Nanobody mutations against a Brevibacillus PilZ domain protein

The target was a PilZ domain-containing protein from Brevibacillus, and the sequence used may represent just one domain of it. The binding site lay along a strand and took in neighboring strands, loops and helical segments. The binder was a nanobody (VHH).

Target sequence: MDVRYLERIAEDIATRATSIVLNNQTVPIRNISRNGAAVTVRTESVKGITRVSSLRLYDEAGGLIAERQADVPVSEGQRLEFRFNFVIREGVR

Starting nanobody: EVQLVESGGGLVQAGGSLRLSCAASGFTFSSTDFDWYRQAPGKQRVVVASIDSDGSTDYSNSVKGRFTISRDNAKNTVYLQMNSLKPEDTAVYYCAALVKIRRRVSDEYWGQGTQVTVSS

The predicted pose of the binder on its target:
């Protein structure tokens, strides 16, 4: 796929992304940004989380966009950012 | 065309101060959020300071109390005042703009960076 279409897809993902779940807790999104084909989700300060073990990104209809296992220590009151670099592969039959 | 141009880097002794500037053009400055990132050799680029369009600021624990981010909407410029510099602050410093395209969604733009070297 041409890189310019990957960038348009990343823009669509950034537009549709509505909520992020860290571990099992929905965390307020401060900002979602696009840089080329990468999407960065920035959260507000989180309370009660000292380690992020998983994250799930959802769209406006509750569809799962991305899921990642993690092991990231978190300081109290830390704002977090998660970068997603999407790739699309053509199917082979 | 969006442009971000960092300046003010250089060589400074430990305990010294530097003020970085980020001159911005090609977008509405007053509604845009800005971050300063740094990247030390062989390490990932990390955020050190943030300033929202309403003037709210946030800092990483490693620079809190030593660095101050500010903005001047009249000059379309973001600043990073770096005091009590340490050798571990040595890095290329990048200005990033989060230019809003809709509510909560931005395009991310980066400057080319300015080198800060802190000698012991």
């Amino acid at each position: 796929m041409d890189v310019r279409y990957l960038e348009r897809i990343a823009e669509d993902i950034a537009t549709r992304a509505t909520s992020i779940v860290l571990n099992n807790q929905t965390v307020p999104i401060r900002n979602i940004s696009r840089n080329g084909a990468a999407v960065t989700v920035r959260t507000e300060s989180v309370k009660g989380i000292t380690r992020v073990s998983s994250l799930r990104l959802y769209d406006e209809a509750g569809g799962l966009i991305a899921e990642r296992q993690a092991d990231v220590p978190v300081s109290e009151g830390q704002r977090l950012e998660f970068r997603f670099n999407f790739v699309i592969r053509e199917g082979v039959r | 065309e969006v442009q971000l141009v960092e300046s003010g880097g250089g060589l400074v002794q430990a305990g010294g101060s530097l003020r970085l500037s980020c001159a911005a053009s090609g977008f509405t400055f007053s509604s845009t959020d800005f971050d300063w990132y740094r990247q030390a050799p062989g390490k990932q680029r990390v955020v050190v300071a943030s300033i929202d369009s309403d003037g709210s600021t946030d800092y990483s624990n490693s620079v809190k109390g030593r660095f101050t981010i500010s903005r001047d909407n009249a000059k379309n410029t973001v600043y990073l005042q770096m005091n009590s510099l340490k050798p571990e602050d040595t890095a290329v410093y990048y200005c990033a703009a989060l230019v809003k395209i809709r509510r909560r969604v931005s395009d991310e733009y980066w400057g080319q960076g300015t080198q800060v070297t802190v000698s012991s």

Residues are numbered sequentially along each chain, not by an antibody scheme. All structures and outcomes described here were predicted by computation and may not reflect real binding.

At the start, the binder's CDR3 ran alongside the target strand, with R104, S106 and E108 pairing backbone to backbone with target I32 and R34. Binder D52, in CDR2, formed a salt bridge with target R30, and framework Y37 hydrogen bonded to target R42 and E81. Each variant was compared with its parent, the best design up to that point.

1. E108W was predicted to impair binding severely. In the parent, this CDR3 glutamate formed salt bridges with target R42 and R83, hydrogen bonded to target S33 and rested against target N35. With tryptophan, the binder could not be placed reliably. A bulky, neutral ring presumably could not replace a carboxylate among these arginines, and E108 was retained.

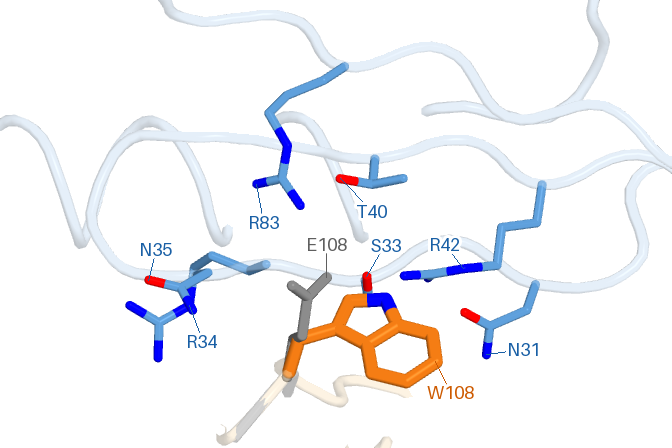
E108W is laid onto the parent's pose, with the old side chain gray, the new one orange, and target residues including S33, R42 and R83 blue. Each close-up shows one of several predicted models, with close polar atoms joined by dashes; the description keeps to bonds found in a majority of the models.

2. With I101T, the predicted affinity stayed about where it was. The CDR3 isoleucine only grazed target E11, and the smaller, polar threonine made no consistent contact. There was apparently little to lose at this position, and the parent was kept.

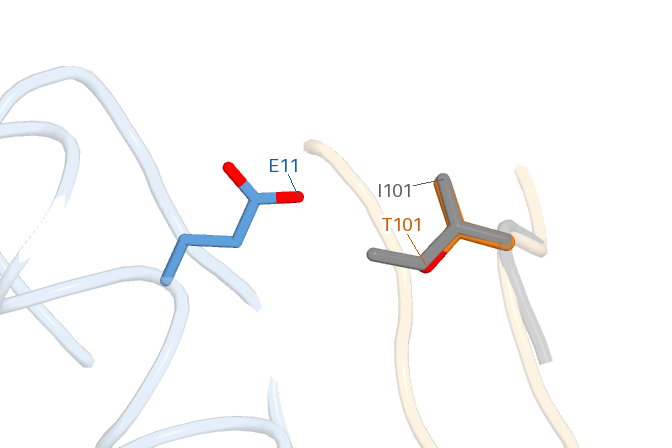
I101T is shown with target E11.

3. Applied to the parent, D52E/R102K was predicted to favor binding. In CDR2, the salt bridge from D52 to target R30 gave way to glancing contacts between the longer E52 and target R30 and R79. In CDR3, R102 had leaned on target T15, whereas K102 hydrogen bonded to it. Neither mutation was tested alone, so neither could take the credit. Both were carried forward.

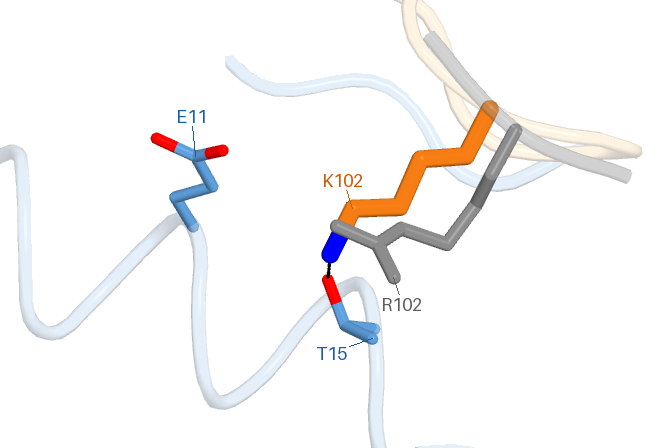
R102K is shown with target E11 and T15.

4. D107E was predicted to improve binding. This CDR3 position kept its salt bridge with target R34 and now also packed against that arginine, suggesting that the extra methylene gave a better fit at the same charge. Elsewhere, binder E52 gained a salt bridge with target R30, binder N61 a hydrogen bond to target S75, and binder R104 a hydrogen bond to the backbone of target I29. This variant became the parent.

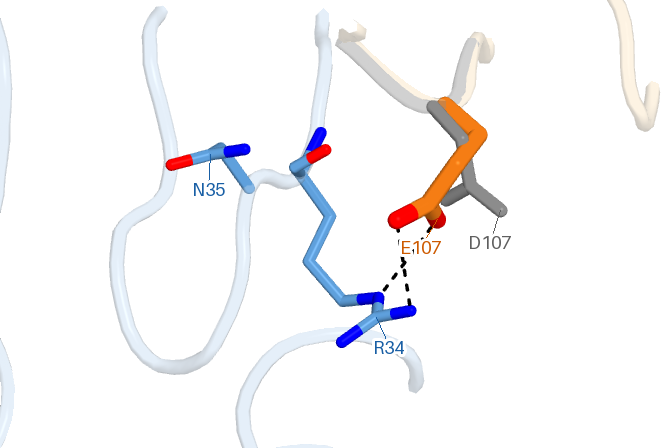
D107E appears beside target R34 and N35.

5. With S106Q, the predicted affinity fell sharply. The CDR3 serine had hydrogen bonded to target N31. Glutamine preserved the backbone pairing but merely lay against target N31 and S33, and binder R104 lost its bond to target I29. These losses may have contributed, though they did not clearly explain so large a drop. Serine stayed.

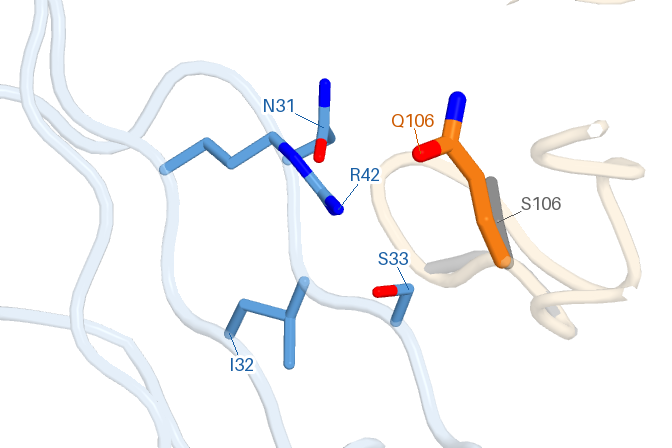
S106Q is shown with target N31, I32, S33 and R42.

6. In the parent background, R104Q/E108Q strongly disfavored predicted binding. The mutations removed the charges of CDR3 residues that had bonded to the backbone of target I29 (R104) and to target R42 and R83 (E108). No dependable pose emerged, and the pair was dropped. Loss of the acid at 108 would fit the E108W result, but its effect could not be separated from that of R104Q.

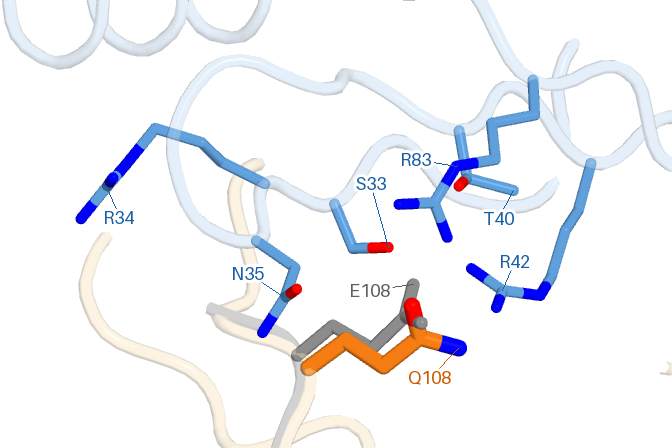
E108Q appears among target residues including S33, R42 and R83.

7. S106F was expected to impair binding. Phenylalanine kept the backbone pairing and exchanged the hydrogen bond to target N31 for packing against target N31 and S33. Binder E52 also lost its salt bridge with target R30, binder R104 its bond to target I29, and binder E108 its packing with target N35. The ring's contacts seemingly did not make up the difference, and it was not kept.

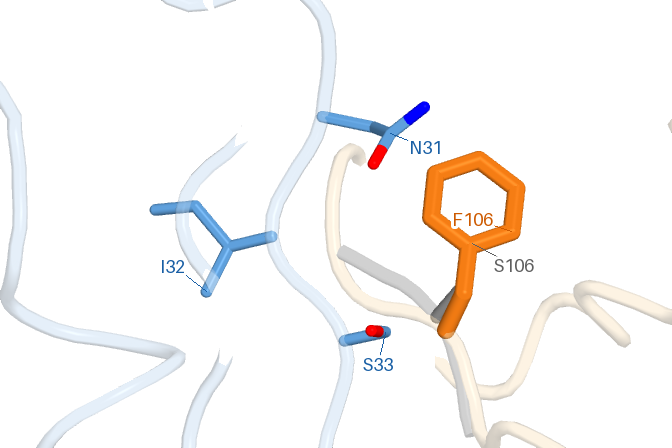
S106F is shown with target N31, I32 and S33.

8. With V105Y/E107Q, the computed affinity fell. In CDR3, V105 had touched target A14, while tyrosine spread over target E11, A14, T15, S33 and R34 and hydrogen bonded to the last. Q107 bonded to the backbone of target R34 in place of the salt bridge. Other contacts rearranged, with binder E52 losing its salt bridges and binder D35 taking over target R30. The wider contact may not have repaid the lost charge pairing, and neither mutation was adopted.

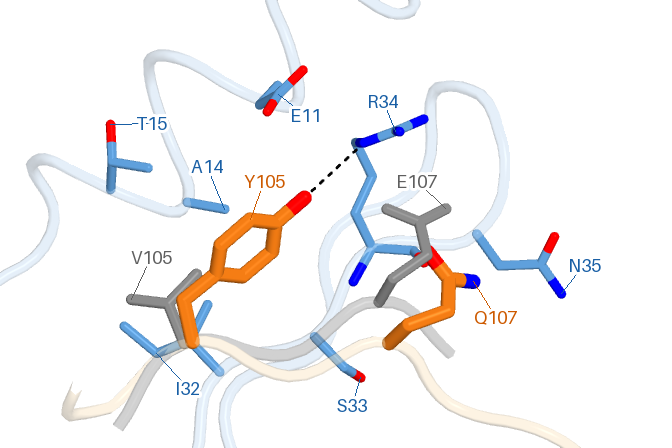
V105Y/E107Q appears with target residues including E11, A14, T15 and R34.

9. Applied to the parent, S106G was expected to disfavor binding heavily. Glycine still paired with the backbone of target I32 and R34, but the hydrogen bond to target N31 disappeared, as did that from binder E108 to target S33. Binder L98 moved from target R42 to target N31 and S33. Removing the side chain may have left a gap or loosened the loop. The parent stood.

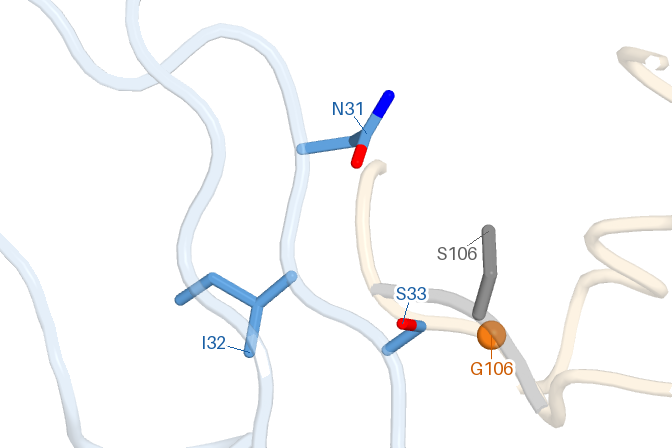
S106G is shown with target N31, I32 and S33.

10. V105W was predicted to weaken binding. Tryptophan reached beyond the valine's contact with target A14 to target E11 and I32, while neighboring binder R104 lost its bond to target I29. A large ring between the target's helix and strand may have nudged CDR3 out of its preferred position. Valine was retained.

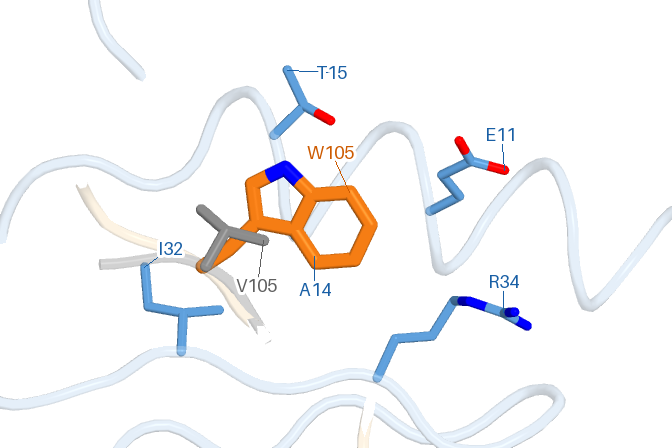
V105W appears with target E11, A14, T15, I32 and R34.

11. With R104L, the predicted affinity rose. Leucine gave up the hydrogen bond to target I29 but kept the backbone pairing with target I32, and its own backbone gained a bond to target N31. Outside CDR3, binder Y37 left target R42 and E81 for target R83, binder D35 formed a salt bridge with that same arginine, and binder V47 settled against target L80. Removing a positive charge near target R30 may have eased repulsion. The mutation was carried forward.

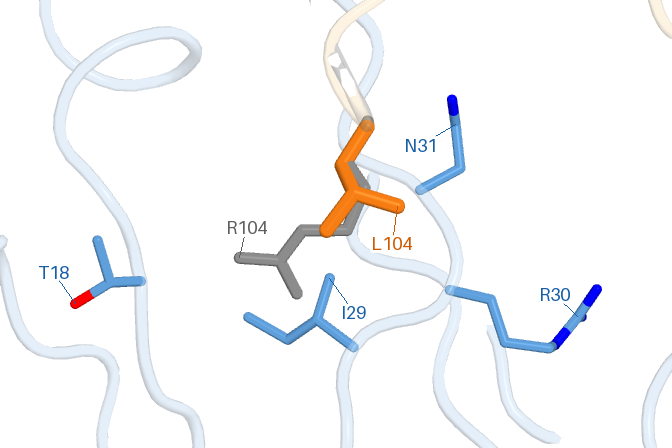
R104L is shown with target T18, I29, R30 and N31.

12. Introduced into the new parent, S106L strongly disfavored modelled binding. Serine had hydrogen bonded to target N31 and nestled against target S33. The leucine variant yielded no trustworthy pose, so its contacts could not reveal why this branched, nonpolar side chain fared so poorly. It was discarded.

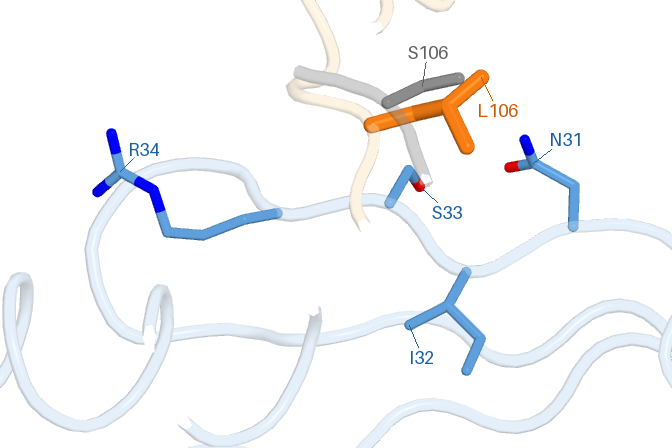
S106L is laid onto the parent's pose beside target N31, I32, S33 and R34.

13. E107Q was predicted to impair binding greatly. Glutamate had lain along target R34 and formed a salt bridge with it, whereas the glutamine variant could not be positioned with confidence. Because the two side chains are nearly the same size, this single mutation pointed to the negative charge as the important feature. E107 stayed.

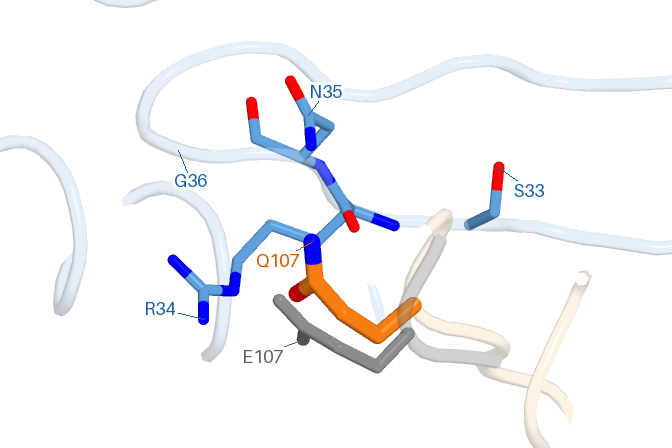
E107Q is laid onto the parent's pose beside target S33, R34, N35 and G36.

14. With S106R, the predicted affinity was essentially unchanged. Arginine kept the backbone pairing and packed against target N31 and S33, although the hydrogen bonds to target N31 from both this position and binder L104 were lost. Neither small size nor the serine's hydrogen bond therefore seemed indispensable. Glutamine and phenylalanine had made similar contacts, so the contacts did not explain why arginine was tolerated. The parent was kept.

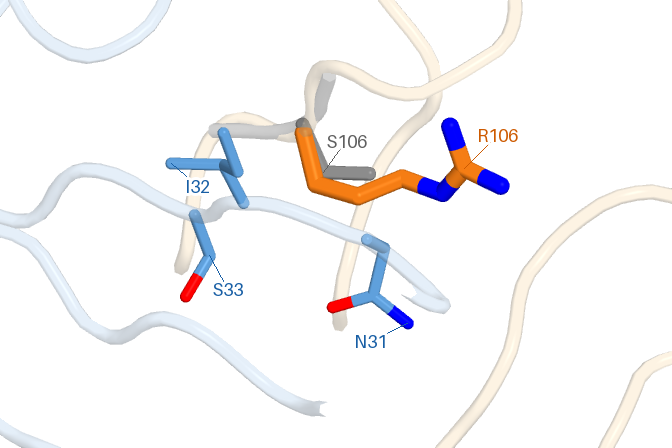
S106R is shown with target N31, I32 and S33.

15. Applied to the parent, E52Y/S106N was predicted to disfavor binding strongly. Tyrosine only rested on target R30, where glutamate had formed salt bridges with target R30 and R79. Asparagine did not reproduce the serine's hydrogen bond to target N31. The binder shifted, and its D35 and Y37 lost their bonds to target R83. Either mutation could have been responsible, and both were dropped.

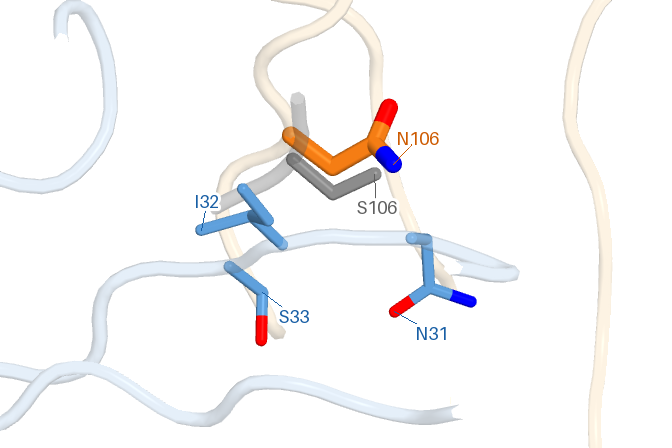
S106N appears beside target N31, I32 and S33.

16. D58N was expected to cause a large loss of binding. The CDR2 aspartate had formed a salt bridge with target R79 and touched target L80. Asparagine, similar in shape but neutral, merely lay against target R79. As at binder position 107, the charge itself appeared to matter, and the acid was retained.

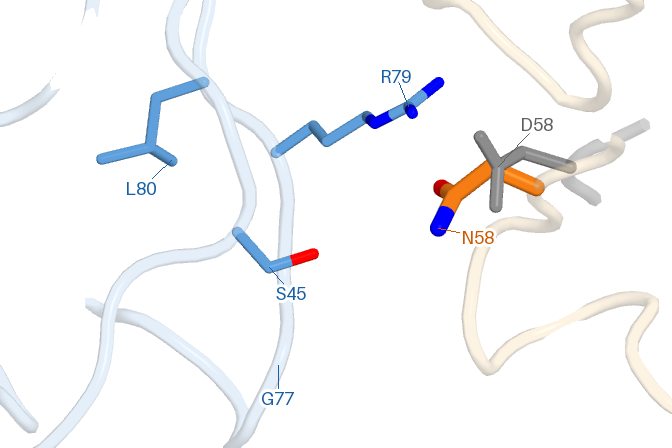
D58N is shown with target S45, G77, R79 and L80.

17. With V105A/E107G, the expected affinity dropped steeply. The mutations trimmed the valine that covered target A14 and T15 and removed the glutamate paired with target R34. No reliable pose was found. Given E107Q, the lost charge might have been enough, leaving the effect of alanine unknown. The parent remained.

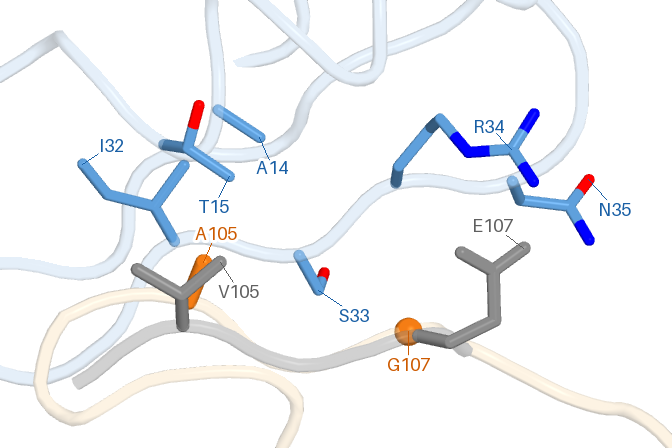
V105A/E107G is laid onto the parent's pose with target residues including A14, T15 and R34.

18. In the parent background, E52K heavily disfavored predicted binding. The CDR2 salt bridges with target R30 and R79 vanished, and lysine only brushed target E44. The binder moved, its D35 switching from target R83 to target R30 and its Y59 losing a backbone bond to target Q78. Repulsion between lysine and the arginines was a likely cause. The mutation was rejected.

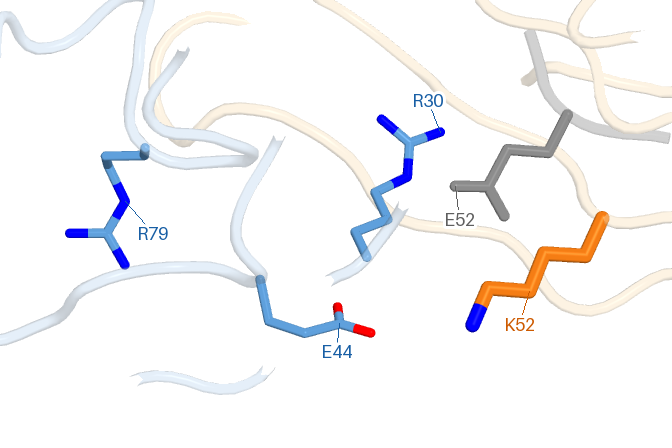
E52K is shown with target R30, E44 and R79.

19. L104Y was predicted to impair binding. Tyrosine maintained the backbone pairing with target I32 but lost the backbone bond to target N31, and binder E108 lost its hydrogen bond to target S33. The larger ring added no contact and may have disturbed how CDR3 lay along the strand. Leucine was kept.

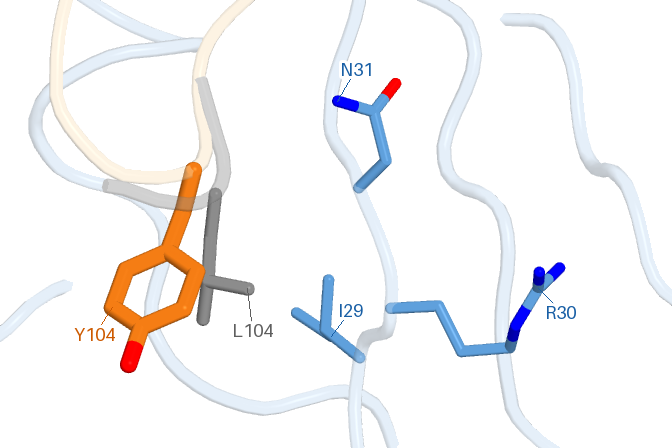
L104Y appears beside target I29, R30 and N31.

The best design overall was variant 11, carrying D52E/R102K/R104L/D107E. It was predicted to bind far better than the starting nanobody.

Final nanobody: EVQLVESGGGLVQAGGSLRLSCAASGFTFSSTDFDWYRQAPGKQRVVVASIESDGSTDYSNSVKGRFTISRDNAKNTVYLQMNSLKPEDTAVYYCAALVKIKRLVSEEYWGQGTQVTVSS

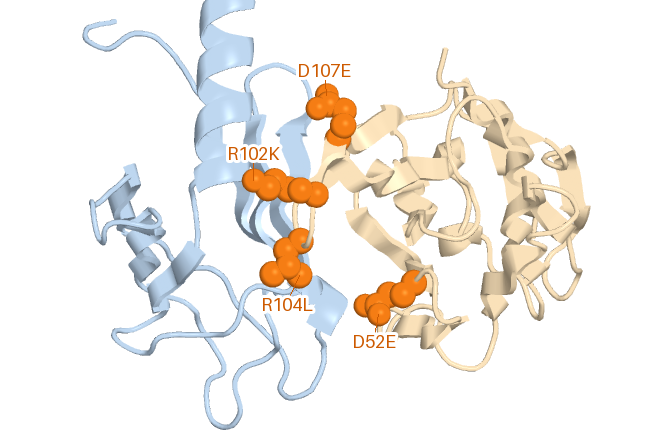
The whole final complex is shown with the target pale blue, the binder pale orange, and the side chains from D52E/R102K/R104L/D107E as orange spheres.

For this target, the predictions favor a CDR3 that pairs its backbone with target I32 and R34 through binder positions 104, 106 and 108, supported by acids facing the target's arginines. Binder E107 meets target R34, where glutamate is preferred to aspartate, and binder E108 meets target R42. In CDR2, E52 serves target R30 and R79, and D58 also serves target R79. Binder D35 pairs with target R42 and R83, though it was never varied.

Between the charged positions, the predictions favor moderate side chains in the binder: leucine at 104 over arginine or tyrosine, valine at 105 against target A14 and T15, and serine at 106, where only arginine did about as well among the replacements tried. They argue against neutralizing the acids at 58, 107 and 108, reversing the charge at 52, placing glycine at 106, or adding aromatic rings at 104, 105, 106 or 108, even when a ring touches more of the target.